# A helical minibinder against a helix-turn-helix regulator

A phenylalanine on one of the target's helices lay at the heart of the site, with both of the binder's contacting helices resting against it. The target was a helix-turn-helix transcriptional regulator from Atopobiaceae, or possibly one domain of it, and the binder had 69 residues. All structures and binding outcomes here were computer predictions, not measurements.

Target sequence: MDIGRAIREIATSKNITQADISRTTGLPDAHINQLWKSKIYDPRASILFKVSSALQVTPSDIFNLALEYEHPKDKAD

Starting binder: SREEIRKRRERLAVRFLDALLDYVEEQRAAHGDSASVKALRAAVVMVILDLAKNLSKKNFEKAMKRVEQ

In silico complex, binder last:
């Protein structure tokens, strides 16, 4: 499940940058960049709560968006 | 198949909730039943409710029981 894509898409829609998230959460820039590149498959819950707060969404919002990527229904159809 | 999709969605929801529940339990072990832990538990309850449509009754009840411990 692509949690990183969900985070990236929410942040982009709200015009929130990686630097903004790093500043708000206190997480290292490198860690935020790894999330952005979908390099972290199972981010820790502490990170999920911090990032969701920085994006002004809930962990559920992140999960539900990532879950949509698991649907077989695509535009290509 | 739709049944395979439904089973995968439940498996993903359970895995996500298990990670959140593990974290609540870790925070309570480290900090007791502090105000911050109570707030965290309440937040996880809301996640369980929001994800309920992806859960069997059994897994929903298990998650709710676990968060209330």
């Amino acid at each position: 499940m692509d949690i990183g894509r969900a985070i990236r898409e929410i942040a982009t829609s709200k015009n929130i940058t990686q630097a903004d998230i790093s500043r708000t959460t206190g997480l290292p820039d490198a860690h935020i960049n790894q999330l952005w590149k979908s390099k972290i498959y199972d981010p820790r819950a502490s990170i999920l709560f911090k990032v969701s707060s920085a994006l002004q969404v809930t962990p559920s919002d992140i999960f539900n968006l990532a879950l949509e990527y698991e649907h077989p229904k695509d535009k290509a159809d | 198949s739709r049944e395979e999709i439904r089973k995968r969605r439940e498996r993903l929801a359970v895995r996500f909730l298990d990670a959140l529940l593990d974290y609540v339990e870790e925070q309570r072990a480290a900090h007791g039943d502090s105000a911050s832990v109570k707030a965290l538990r309440a937040a996880v309850v809301m996640v369980i409710l929001d994800l309920a449509k992806n859960l069997s009754k059994k897994n929903f009840e298990k998650a709710m029981k676990r968060v209330e411990q």

The binder's first helix ran along a largely nonpolar strip, from target Leu67 past the central Phe63 to Ala45 and Phe49. Its second helix covered target Phe49, Pro59, Ser60 and Phe63. Each trial altered the reference, meaning the best design up to that point, and substitutions were discarded unless noted otherwise.

## Trial 1: Arg15 to Asn, Leu20 to Trp, Lys53 to Ser

Predicted binding was greatly weakened relative to the reference. Binder Leu20 had rested on target Ala45 and Phe49, whereas Arg15 had no stable partner and Lys53 only grazed target Asn64. The variant could not be placed reliably. Tryptophan may have been too bulky, but its effect was not isolated.

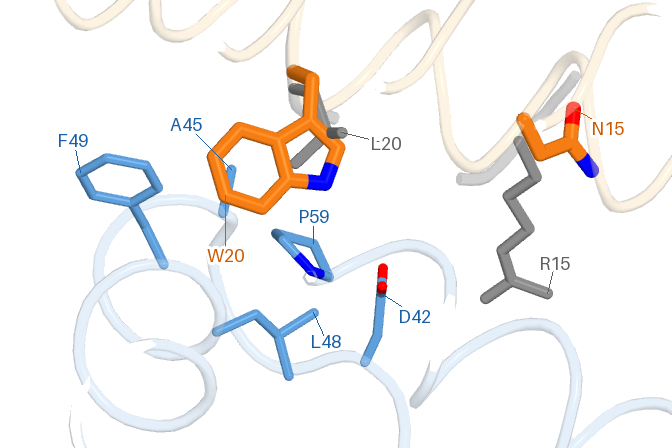
Leu20 to Trp and Arg15 to Asn, with target Ala45, Leu48, Phe49 and Pro59; old side chains are gray, new ones orange and target residues blue. The close-ups each come from a single predicted structure, whose polar contacts are dashed; the text counts only contacts that most of the models share.

## Trial 2: Tyr23 to Leu

This variant's affinity was estimated to be far lower than that of the reference. Binder Tyr23 had covered target Ala45, Ser46 and Phe49. Leucine kept Ala45 and Ser46 but lost Phe49, which binder Ala43 now contacted. The longer, aromatic side chain probably provided packing that leucine could not reproduce.

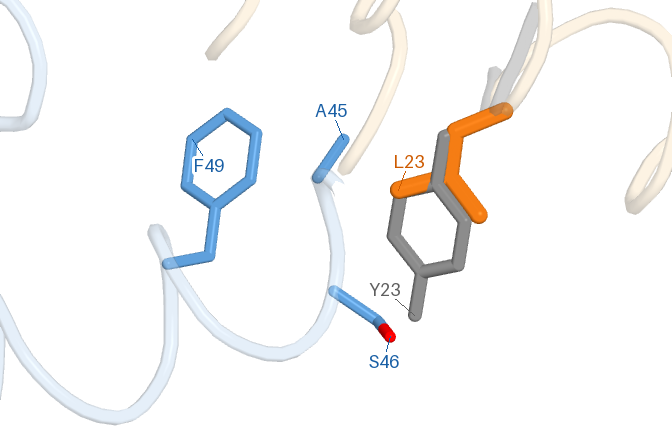
Tyr23 to Leu, with target Ala45, Ser46 and Phe49.

## Trial 3: Ala13 to Pro, Phe16 to Tyr, Asp50 to Asn

The model indicated that this binder should bind much less avidly than the reference. Binder Ala13 had lain against target Phe63, Phe16 had nestled among Leu48, Pro59 and Phe63, and Asp50 had hydrogen-bonded to Ser60. No dependable arrangement emerged. Proline disrupts helices and a buried hydroxyl needs a partner, so several causes were plausible.

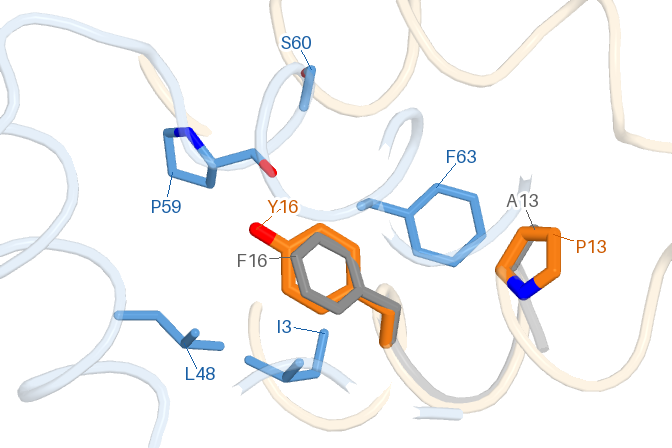
Phe16 to Tyr and Ala13 to Pro, overlaid on the reference pose, with target Ile3, Leu48, Pro59, Ser60 and Phe63.

## Trial 4: Arg9 to Met, Leu12 to Phe

The prediction was for sharply weakened binding. In the reference, binder Arg9 leaned on target Leu67, and Leu12 met Met1, Phe63, Leu67 and Glu70. Both replacements could in principle pack on nonpolar neighbors, but the variant's position was uncertain, and contacts did not explain the loss.

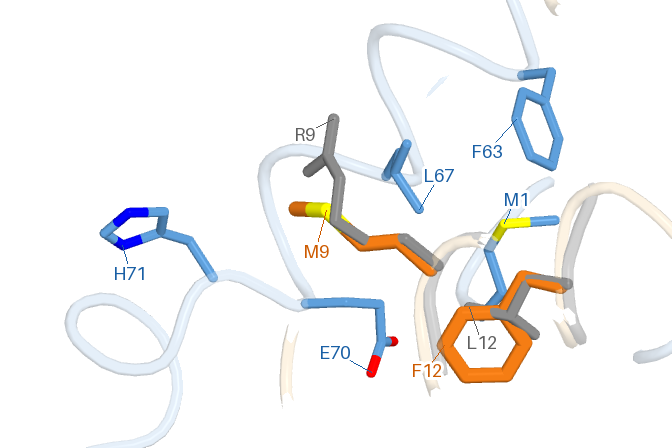
Leu12 to Phe and Arg9 to Met, with target Met1, Phe63, Leu67 and Glu70.

## Trial 5: Tyr23 to His, Val47 to Tyr

Estimated affinity fell far below that of the reference, and no reliable complex was obtained. Histidine offered a smaller, more polar ring where binder Tyr23 had met target Phe49, while tyrosine added bulk where Val47 had sat on target Pro59. Either could have spoiled the fit.

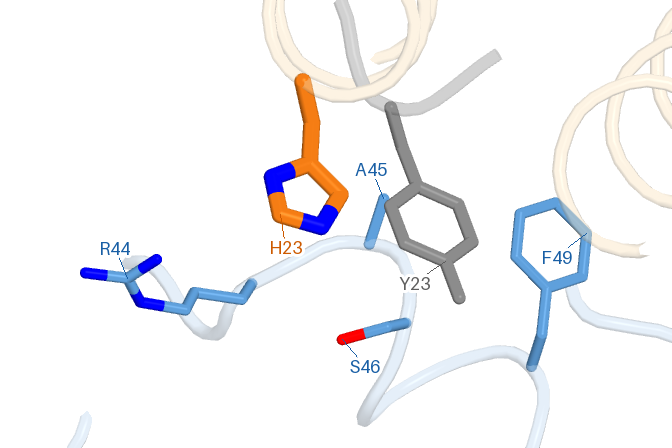
Tyr23 to His, with target Arg44, Ala45, Ser46 and Phe49.

## Trial 6: Asn54 to Leu

The binder with Leu54 was expected to bind more avidly than the reference. Asn54 had only brushed target Phe63, Asn64 and Leu67, whereas leucine settled against Leu67. A nonpolar, helix-favoring side chain apparently suited this edge of the strip better than an amide. The substitution was carried into a new reference.

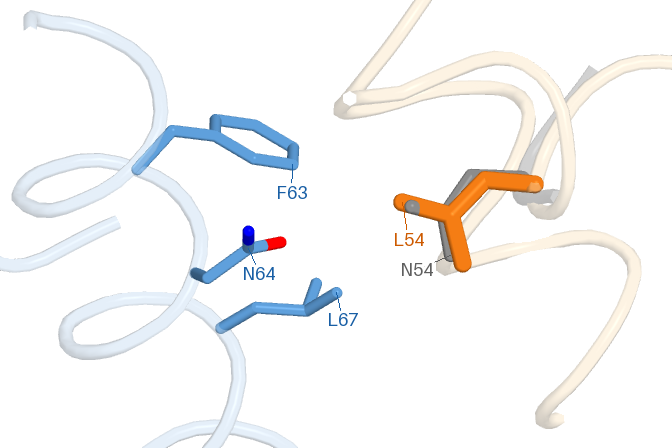
Asn54 to Leu, with target Phe63, Asn64 and Leu67.

## Trial 7: Arg9 to Trp

Computed binding was severely weakened relative to the reference. Binder Arg9 had rested on target Leu67, and with tryptophan no clear binding mode remained. Arginine combines a flexible hydrocarbon stem with a charged tip, a pairing that may have mattered beside the target's acidic Glu68 and Glu70.

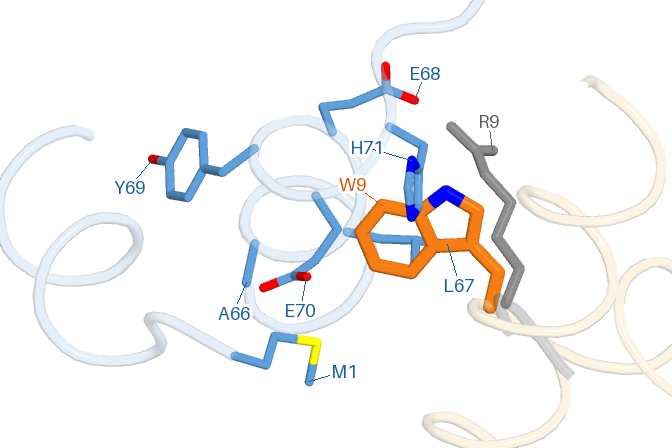
Arg9 to Trp, overlaid on the reference pose, with target Leu67, Glu68, Glu70 and His71.

## Trial 8: Ala43 to Phe, Asp50 to Gln

The variant's affinity was estimated to be much lower than the reference's. Binder Ala43 had just reached target Phe49, and Asp50 had hydrogen-bonded to Ser60. The new complex was too uncertain to interpret, leaving crowding near Phe49 and disruption of that bond as possible causes.

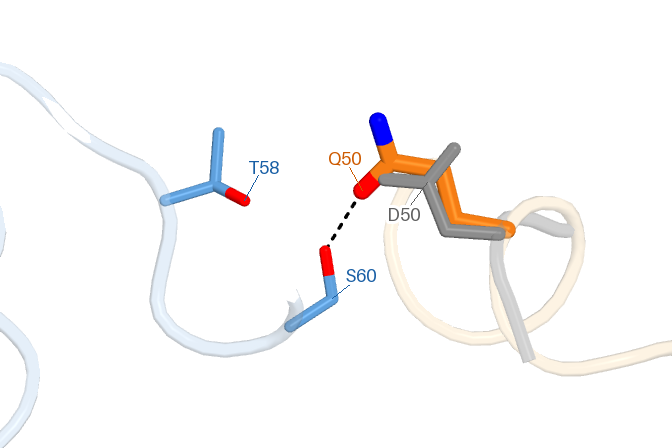
Asp50 to Gln, with target Thr58 and Ser60.

## Trial 9: Arg8 to Tyr, Val44 to Phe, Val47 to Asn

This binder was predicted to hold the target far less avidly than the reference. Tyr8 hydrogen-bonded to target Glu70 but lacked arginine's salt bridge and its contacts with His71. Phe44 lost valine's contact with target Phe49. Asn47 stayed on target Pro59 and formed hydrogen bonds with Ser60, while binder Asp50 lost its own bond to Ser60 and lay near the like-charged target Asp61. The new polar contacts apparently did not repay these losses.

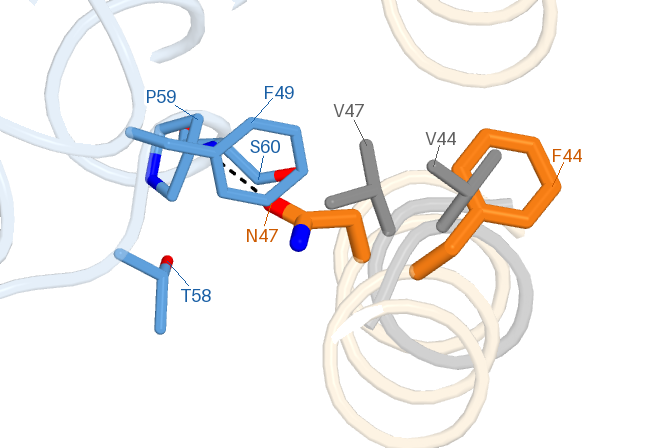
Val47 to Asn and Val44 to Phe, with target Phe49, Thr58, Pro59 and Ser60.

## Trial 10: Asp50 to Lys

Binding was predicted to weaken relative to the reference. Lysine still touched target Ser60 but made no hydrogen bond to it, and binder Leu12 slipped off target Leu67. The result suggested that aspartate's short hydrogen-bond-accepting side chain helped hold the binder in register.

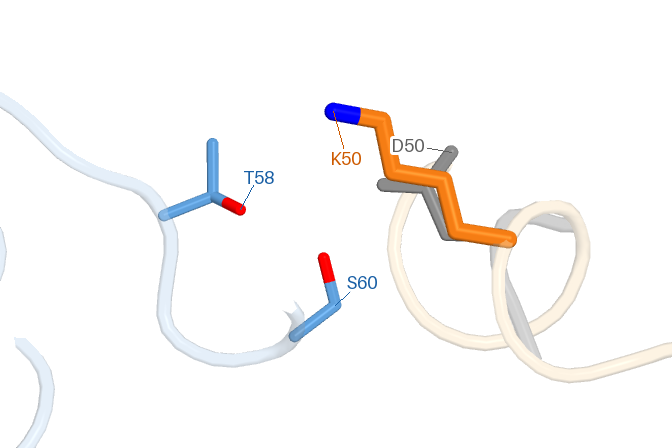
Asp50 to Lys, with target Thr58 and Ser60.

## Trial 11: Arg8 to His

Estimated affinity stayed close to that of the reference, which was retained. Histidine replaced the salt bridge to target Glu70 with a hydrogen bond and gave up the contacts with His71, while binder Ile5 came to rest on target Pro72. The peripheral salt bridge thus seemed dispensable.

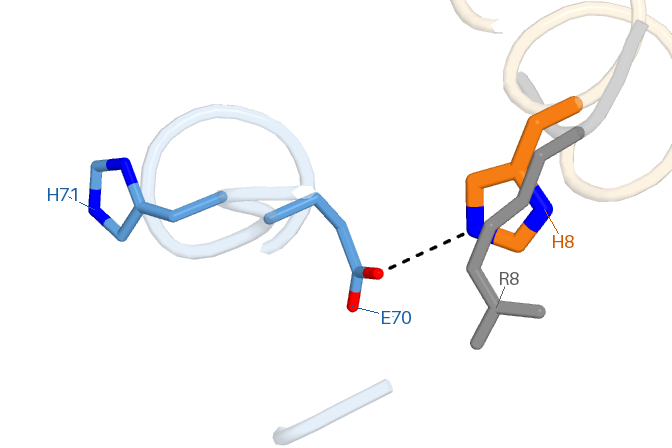
Arg8 to His, with target Glu70 and His71.

## Trial 12: Ala13 to Gly, Tyr23 to Arg, Val47 to Tyr

By prediction, this variant should bind far less avidly than the reference. The original side chains had contacted target Phe63, Phe49 and Pro59, respectively, and their replacements yielded no trustworthy complex. A less stable helix, a lost ring and crowding at Pro59 could each have contributed.

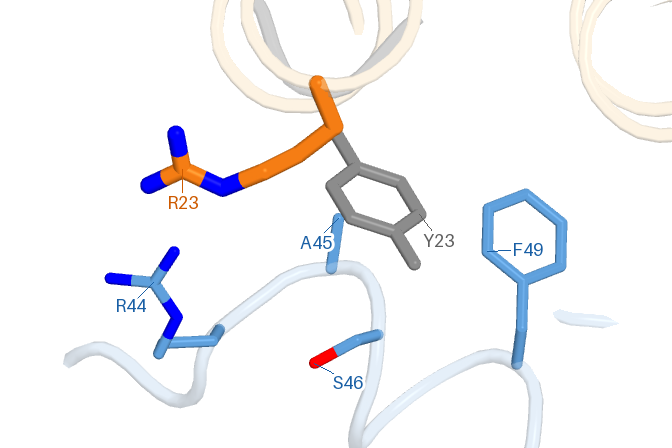
Tyr23 to Arg, overlaid on the reference pose, with target Arg44, Ala45, Ser46 and Phe49.

## Trial 13: Arg9 to Leu, Leu20 to Phe

Modelled binding was greatly weakened relative to the reference. Binder Arg9 had met target Leu67, and Leu20 had met Ala45 and Phe49, but the variant found no convincing position. Earlier replacements of Arg9 cast suspicion on that change, although the two effects were not separated.

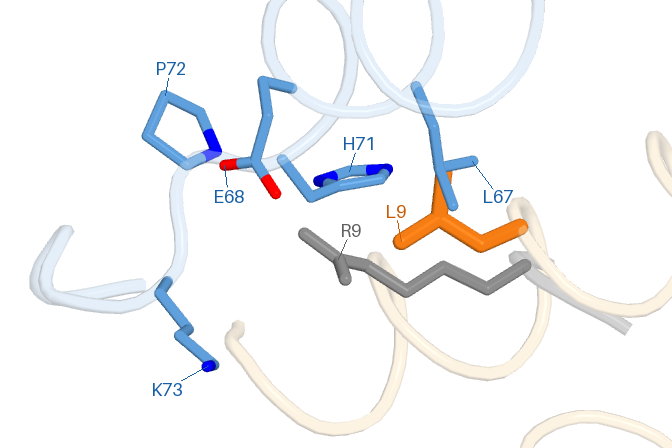
Arg9 to Leu, overlaid on the reference pose, with target Leu67, Glu68 and His71.

## Trial 14: Arg9 to Ala, Phe16 to Leu, Leu20 to Phe

Affinity was estimated to be far below the reference's, again without a reliable complex. Alanine removed the long side chain that had reached target Leu67, and leucine removed the ring between target Leu48, Pro59 and Phe63. These changes obscured any effect of binder Phe20 near target Phe49.

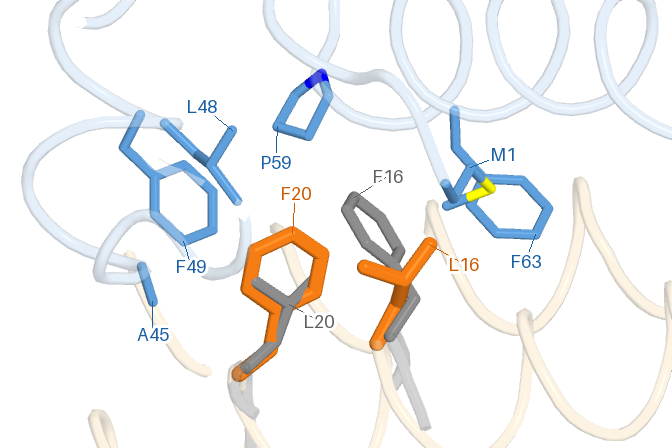
Phe16 to Leu and Leu20 to Phe, overlaid on the reference pose, with target Ala45, Leu48, Phe49, Pro59 and Phe63.

## Trial 15: Leu12 to Tyr, Leu20 to Phe

This binder was expected to bind more avidly than the reference. Tyr12 preserved leucine's packing and added a hydrogen bond to target Glu70, while binder Arg8 lost its salt bridge there. Phe20 kept target Ala45 and Phe49 and extended to Leu48 and Pro59, and binder Ala43 closed on Phe49. The rings probably covered the strip more fully, though neither could be credited alone.

Phe20 was therefore tolerable here, which pointed to its companion substitutions in the preceding trials. Both changes joined Leu54 in the new reference.

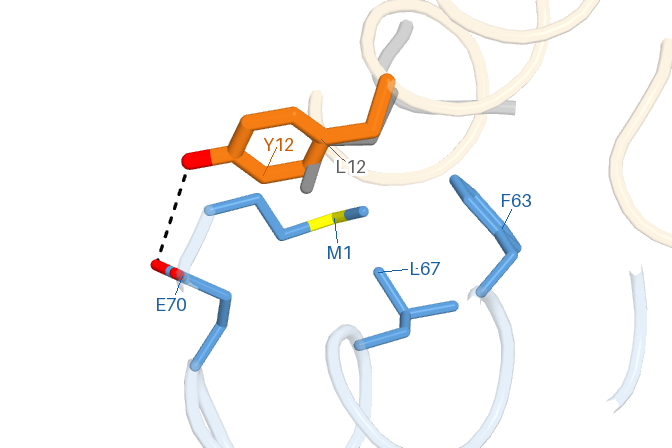
Leu12 to Tyr, with target Met1, Phe63, Leu67 and Glu70.

## Trial 16: Met46 to Gln, Val47 to Ile, Ala63 to Leu

Predicted binding improved relative to the reference. Binder Ile47 kept valine's contact with target Pro59 and also reached Phe49, while binder positions 46 and 63 made no lasting contact before or after. Binder Arg9 and Arg15 gained salt bridges to target Glu68 and Asp77, respectively. Tyr12 moved from target Glu70 to hydrogen-bond with Asp74, and Leu54 left target Leu67. Isoleucine's extra carbon offered a plausible explanation, but it was not tested alone. All three substitutions were kept.

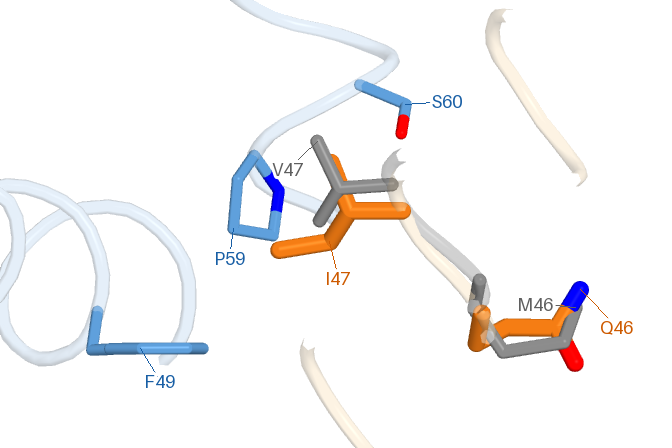
Val47 to Ile and Met46 to Gln, with target Phe49, Pro59 and Ser60.

## The final design

The last variant was the best overall, with a confidently modelled interface and predicted binding far better than at the start. It carried Tyr12, Phe20, Gln46, Ile47, Leu54 and Leu63.

Final binder: SREEIRKRRERYAVRFLDAFLDYVEEQRAAHGDSASVKALRAAVVQIILDLAKLLSKKNFEKLMKRVEQ

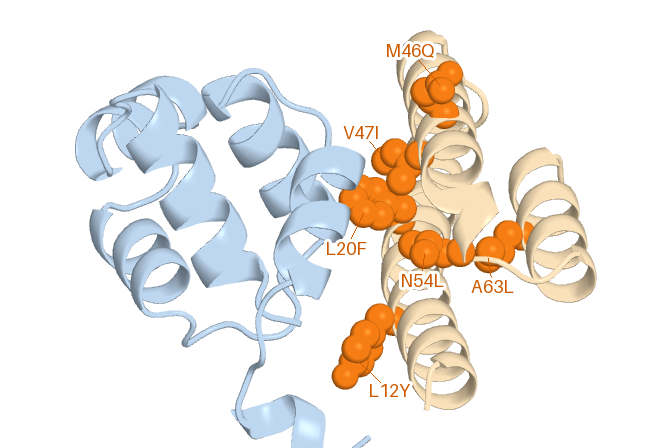
The final complex, with the target pale blue, the binder pale orange and side chains that differ from the start as orange spheres.

## What this target wants from a binder

The predictions favored aromatic side chains at binder positions 12, 16, 20 and 23, spanning the strip from target Leu67 and Phe63 to Phe49, with a small alanine at 13. On the second helix they favored compact nonpolar residues: Leu40, Ala43, Val44 and Ile47 around target Phe49, and Leu51 and Leu54 against Phe63. Among the polar residues, they favored keeping Asp50 for its hydrogen bond to target Ser60, and Arg9 for its reach across Leu67 to Glu68. Binder position 8 accepted histidine as well as arginine.

Single substitutions argued against leucine at binder position 23, lysine at 50 and tryptophan at 9. Combined substitutions gave less certain warnings against large rings at 43, 44 or 47, proline or glycine at 13, and altering Phe16.